User: How can a small helical binder cover a site that mixes greasy aromatic rings with acidic side chains? The target is a DUF2538 domain-containing protein from Bacillaceae, and the minibinder has 68 residues.

Target: MKDRIMVIMLKEYFNEKVFLMQDCICFINEHHKLNFKQTLLKFPEAKTDPRQQTACYILAVPMIFKKVGKYLATFEYPVDWIWRWEWKYTLSNLEIFQSAPNQQEYWEPDYELTSCMIQLGKFSLNMWNGYEHFNFMDFLSELDEKHYAVFMTAISMRRGKFSEWNMDRIN

Starting binder: SIEEILEIMKSYLEEAKKKDPNSKTVKKFEDALEDAMKDPDDEEKFLKALALFIEVAMKFFGFGLPGR

Backbone model:
């Protein structure tokens, strides 16, 4: 009798742990998690707001944060890293701006983004405000297995899967 | 016409202020647009306002940039 009760209790305990693990944010590695915590210090609304949270989660991706994270203090929004790159690229190539005073000097970041980083950035802008220059098939073609997992987590996150999380669960 | 373009920019400025009234980006656009409207023959002021309009269009409305 006690042995059957113990088995039932252990089964319920493990089922509960499986459900709790399903609520955890999936990170590429420890650096992704640590970077995300750092972005939450800058953008505390991202702790509960799915739009802010998704942008911070993508910004925190190690290959992205390695290039842009040193400018974090200067960002107004968690998507600014990709906007600054898109804006710098666009204005520097538009003929109408080549004769104007160089306002691009306010955009100090001089980082180069790979195709994958650009596509993750455009995805982040699409999740942020519906940015229209985002081609889903081009985006999918740039993802390796671990960045595909980032994408799958991000779409769940944007729908509010983690909107009631607190910082204690990001350990 | 330049006047028509400036009026279009002004309408987007007002919508951007509703989205985030405390935005530094929106404030820079507002100041540049005001300067351009006071002196519409000044090409430098018009181009500054246009660059900041492109910034607001991307950040607040999701519009794509030409040639991208």
């Amino acid at each position: 009798m006690k042995d059957r009760i113990m088995v039932i209790m252990l089964k319920e305990y493990f089922n509960e742990k499986v459900f709790l693990m399903q609520d955890c944010i999936c990170f590429i590695n420890e650096h992704h998690k640590l970077n995300f915590k750092q972005t939450l210090l800058k953008f505390p609304e991202a702790k509960t707001d799915p739009r802010q949270q998704t942008a911070c989660y993508i910004l925190a991706v190690p290959m992205i944060f390695k290039k842009v994270g040193k400018y974090l203090a200067t960002f107004e929004y968690p998507v600014d890293w990709i906007w600054r790159w898109e804006w710098k690229y666009t204005l520097s190539n538009l003929e109408i701006f080549q004769s104007a005073p160089n306002q691009q000097e306010y955009w100090e970041p001089d980082y180069e983004l790979t195709s994958c980083m650009i596509q993750l950035g455009k995805f982040s802008l699409n999740m942020w405000n519906g940015y229209e220059h985002f081609n889903f098939m081009d985006f999918l073609s740039e993802l390796d297995e671990k960045h595909y997992a980032v994408f799958m987590t991000a779409i769940s996150m944007r729908r509010g899967k983690f909107s009631e999380w607190n910082m204690d669960r990001i350990n | 016409s330049i006047e028509e373009i400036l009026e279009i920019m002004k309408s987007y400025l007002e919508e951007a202020k509703k989205k985030d009234p405390n935005s530094k980006t929106v404030k820079k656009f507002e100041d540049a647009l005001e300067d351009a409207m006071k002196d519409p023959d000044d090409e430098e002021k018009f181009l500054k306002a246009l660059a900041l309009f492109i910034e607001v269009a991307m950040k607040f409305f999701g519009f794509g940039l030409p040639g991208r």

Model: Rings favor nonpolar cover, while acids need water or polar partners. Initially, the binder's third helix lies against target W83, W87 and F97, and its tail reaches E86 and Y89. All structures and binding outcomes here are computed estimates, never measured. Each trial mutates the best binder so far, the parent.

User: Is A51->S/F61->D good or bad for binding?

Model: Bad, the predictions say. In helix 3, A51 meets target W87 and F97, while F61 grazes target N129. The variant has no reliable placement, so either added polar group could be responsible.

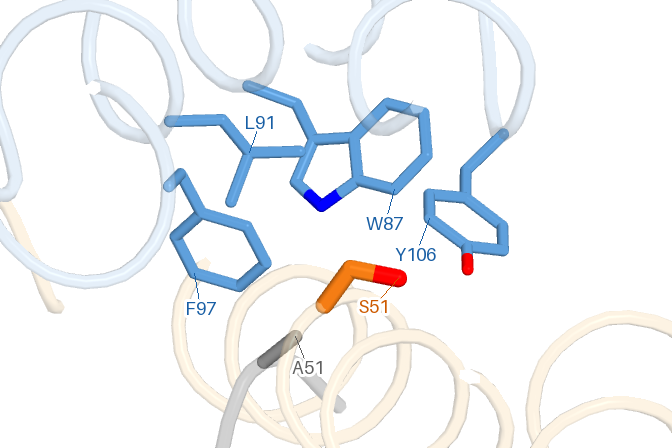
A51->S near target W87, L91, F97 and Y106, with the old side chain gray, the new one orange and target residues blue. In every panel, a dashed line is a polar contact in that particular model; the text counts only contacts that most of the models share.

User: Hypothetically, would R68->Q make binding worse or better?

Model: Neither, as modelled, so the parent stays. The tail's arginine pairs with target E86 but sits near positive K122. Glutamine gives up both, keeps touching Y89 and hydrogen-bonds to T90, apparently an even trade.

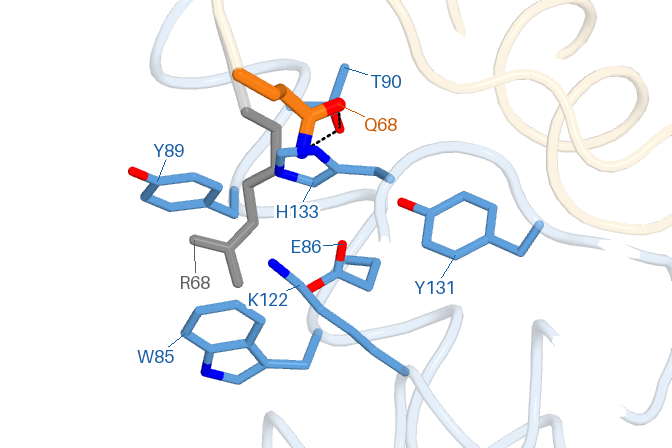
R68->Q with target E86, Y89, T90 and K122.

User: Tell me what G62->K does to affinity.

Model: It raises predicted affinity, and this becomes the parent. The loop glycine makes a backbone hydrogen bond with target E132. Lysine instead lies against N129 and bonds to its backbone, plausibly anchoring the tail. Binder M58 also shifts its packing from target W83 to W87.

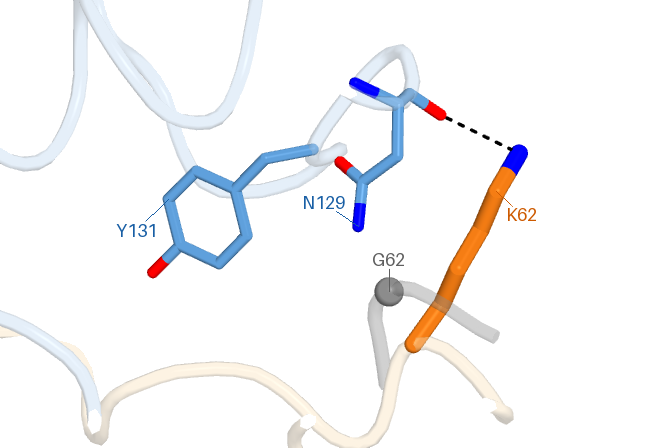
G62->K beside target N129 and Y131.

User: Good or bad for binding: A51->I?

Model: Very bad, by prediction. Alanine nestles against target W87, L91 and F97. Isoleucine keeps these neighbors and adds Q103 and Y106, but its branched bulk probably crowds the spot. More contact need not mean a better fit.

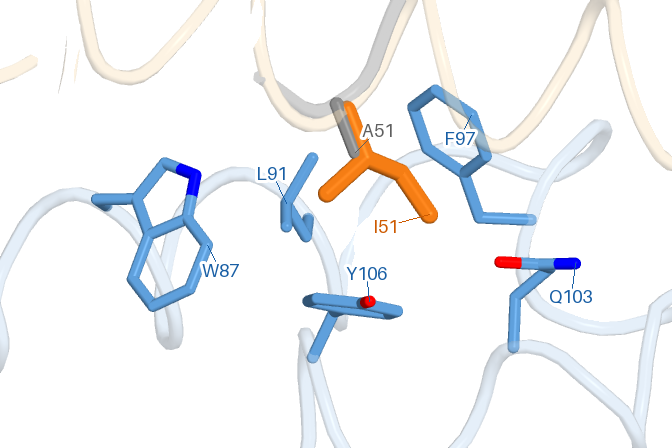
A51->I among target W87, L91, F97, Q103 and Y106.

User: Would T25->I/M58->L make binding worse or better?

Model: Worse, computationally. T25, in helix 2, hydrogen-bonds to target E76, which isoleucine cannot do without a hydroxyl. Leucine preserves methionine's contacts with target W83, E86 and W87. The lost bond is the likelier cause, though neither mutation is isolated.

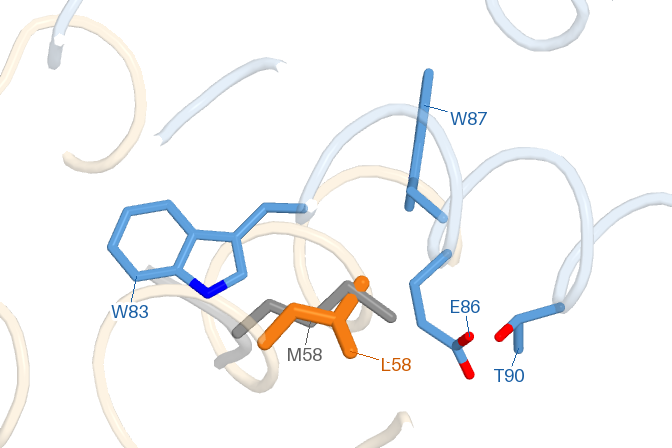
M58->L with target W83, E86, W87 and T90.

User: What does I54->M/L65->K do to affinity?

Model: It lowers predicted affinity sharply. Binder I54 rests on target W87 and F97, and the tail's L65 tucks against I82, L125 and Y131. No dependable complex emerges. Charge in that greasy patch may be costly, but so may methionine's different shape.

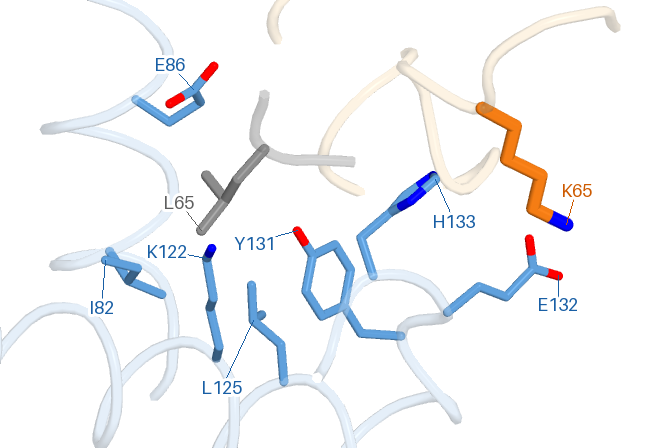
L65->K, with the variant laid onto the earlier design's pose, near target I82, L125 and Y131.

User: Is A51->P/K59->R good or bad?

Model: Very bad in the model, which cannot settle on a binding mode. Proline could disrupt helix 3 where it meets target W87. Arginine keeps the charge K59 offers target E76 and D80, but may fit differently against Y77 and W83. Their effects cannot be separated.

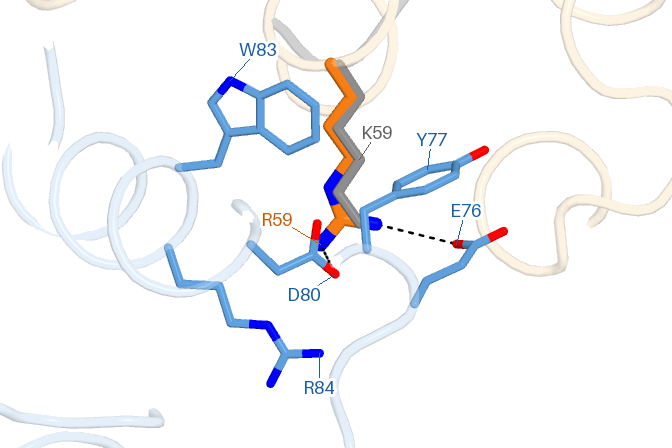
K59->R near target E76, Y77, D80 and W83.

User: Hypothetically, is binding worse or better with I2->T/M58->G?

Model: Much worse, as predicted, with no trustworthy placement. I2, in helix 1, makes no lasting target contact. Glycine removes the side chain covering target E86 and W87 and tends to loosen helices, making it the stronger suspect.

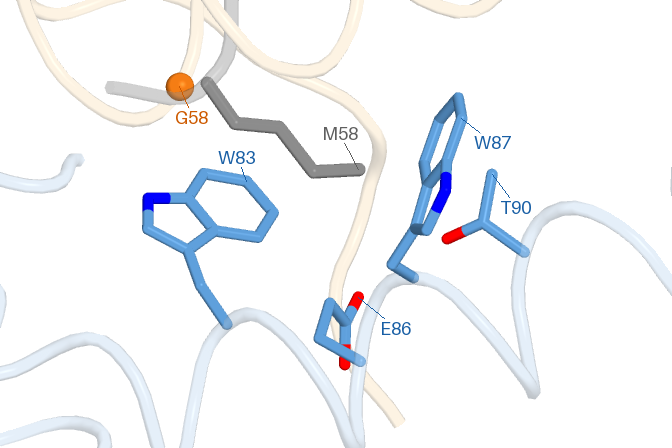
M58->G with target W83, E86, W87 and T90.

User: Tell me how L47->W affects affinity.

Model: It lowers computed affinity. This helix 3 leucine touches target I96 and F97. Tryptophan keeps I96 but leaves F97 for A100 and Q103, suggesting that its ring is too large for leucine's place.

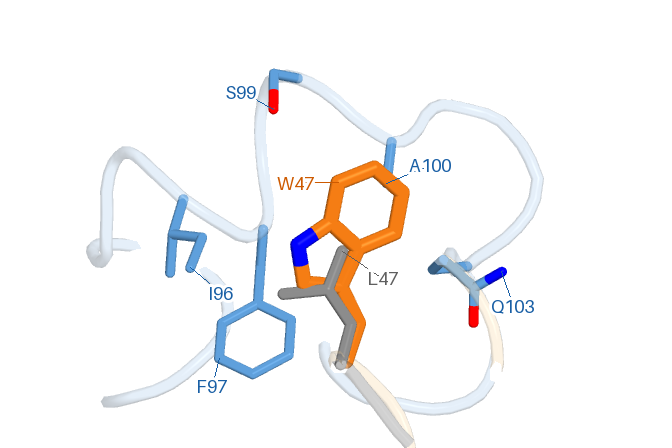
L47->W near target I96, F97, A100 and Q103.

User: Good or bad: I54->Y/E55->D?

Model: Predicted to be very bad, and the binder's position becomes uncertain. Both original residues touch target W87, and I54 also meets F97. Tyrosine may overfill the space, while aspartate shortens the side chain and favors helices less.

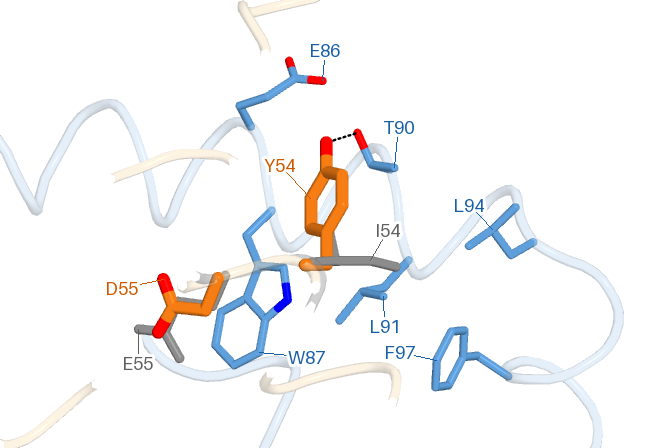
I54->Y/E55->D near target W87, L91 and F97.

User: Would R68->Q make the current parent worse or better?

Model: Worse, in this prediction. With K62 present, R68 lies against target W85 and Y89, and its backbone bonds to K122. Glutamine only brushes H133, and binder L65 loses target E86 and Y131. The previously neutral mutation seems to depend on how the tail sits.

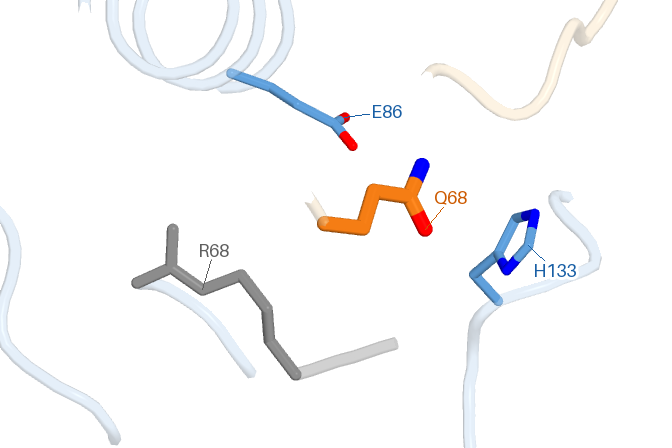
R68->Q, with the old binder laid onto the new pose, near target E86 and H133.

User: What does L50->F do to affinity?

Model: It leaves predicted affinity about unchanged, so leucine stays. Phenylalanine keeps leucine's contact with target F97 and adds I96, while binder E44 loses its bond to target Q103. This helix 3 position apparently tolerates extra bulk without profiting.

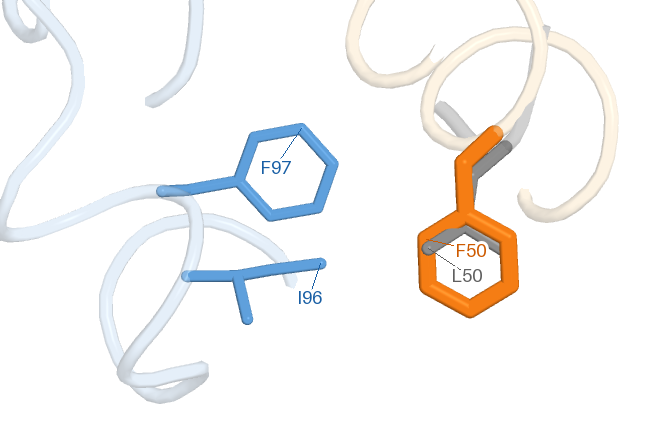
L50->F beside target I96 and F97.

User: Is R68->F good or bad for binding?

Model: Very bad, as modelled. Arginine's contacts with target W85, Y89 and K122 vanish, phenylalanine finds no stable partner, and binder L65 loses target Y131. A ring evidently cannot replace the long, charged side chain here.

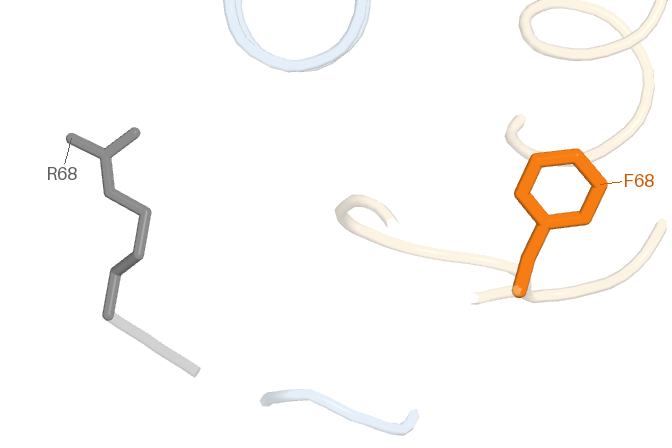
R68->F, with the old binder laid onto the new pose and no target residue close enough to draw.

User: Hypothetically, would E44->A/E55->L be worse or better?

Model: Better, by prediction, and both enter the parent. Alanine surrenders E44's hydrogen bonds to target N102 and Q103. Leucine keeps E55's contact with target W87, which binder L52 now joins. Nonpolar cover probably suits that ring better than an acid, though either mutation could contribute.

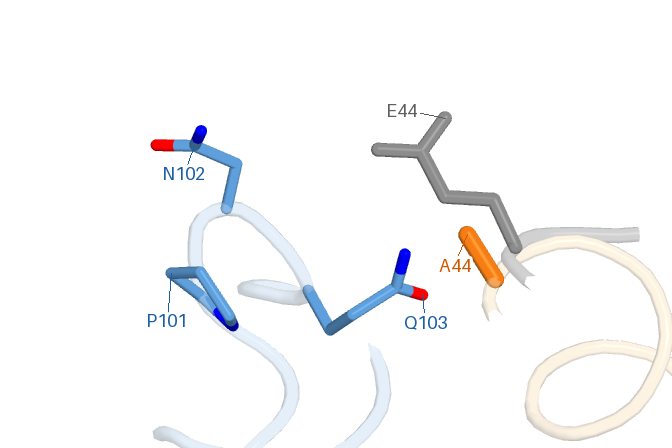
E44->A near target P101, N102 and Q103.

User: Tell me what G64->I does to affinity.

Model: It leaves computed affinity essentially unchanged, and is not kept. The tail's glycine skims target E86, whereas isoleucine leans on H133, a contact that seems to add little.

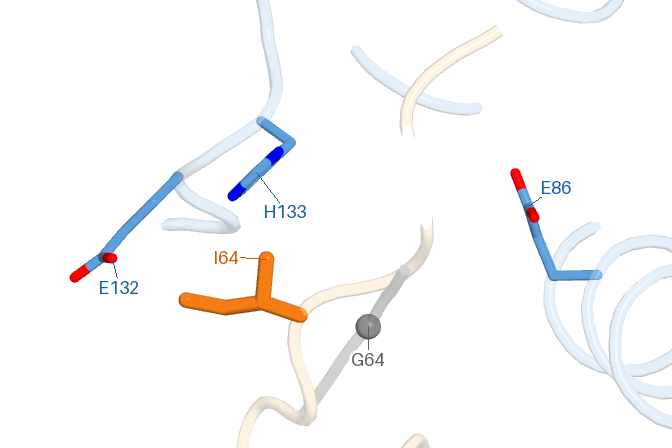
G64->I near target E86, E132 and H133.

User: Good or bad for binding: D31->K/A51->S?

Model: Good, the predictions say, and both are kept. Position 31, in helix 2, has no steady target contact before or after. Serine retains alanine's contacts with target W87, L91, F97 and Y106 and adds a hydrogen bond to Y106's backbone. Binder I54 moves from target W87 and F97 to L91. The new bond plausibly helps, but the charge reversal may too. Serine's earlier setback involved F61->D and a different parent.

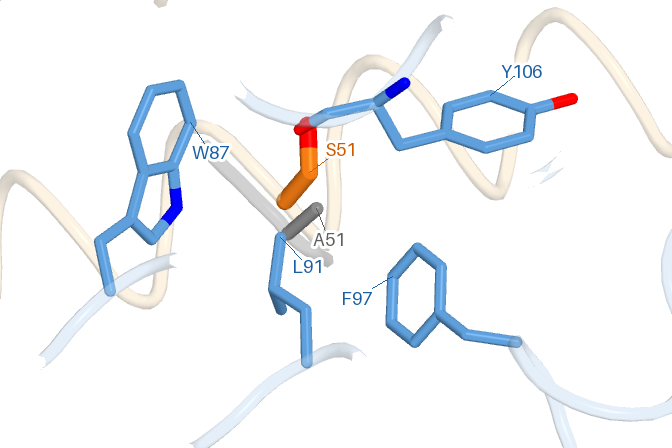
A51->S among target W87, L91, F97 and Y106.

User: Which design is best overall, and what does this target want?

Model: The best carries D31->K/E44->A/A51->S/E55->L/G62->K. It has a confidently modelled interface and is predicted to bind far better than the start.

Final binder: SIEEILEIMKSYLEEAKKKDPNSKTVKKFEKALEDAMKDPDDEAKFLKALSLFILVAMKFFKFGLPGR

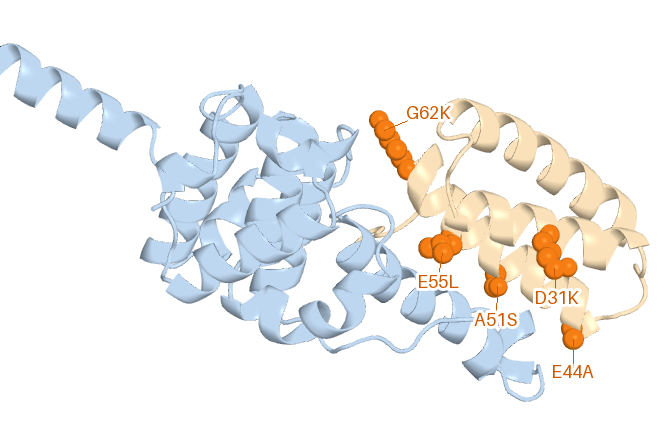
The whole final complex, with the target pale blue, the binder pale orange and side chains that differ from the start as orange spheres.

The predictions favor a helix with medium-sized nonpolar side chains, binder L47, L50, L52, I54, L55 and M58, covering target W83, W87, L91, I96 and F97. Position 51 does best small, with serine able to reach the backbone of target Y106.

Around that core, they favor polar partners: binder T25 for target E76, K59 for E76 and D80, and K62 for N129 and E132. In the tail, they favor L65 against target Y131, and R68 lying along W85 and Y89 while pairing with E86.

They disfavor tryptophan at binder position 47, isoleucine at 51, and phenylalanine or, once K62 is present, glutamine at 68. Proline or glycine within helix 3, larger residues at 54, charge at 65 and losing T25's hydroxyl also look risky, though that evidence comes only from paired mutations.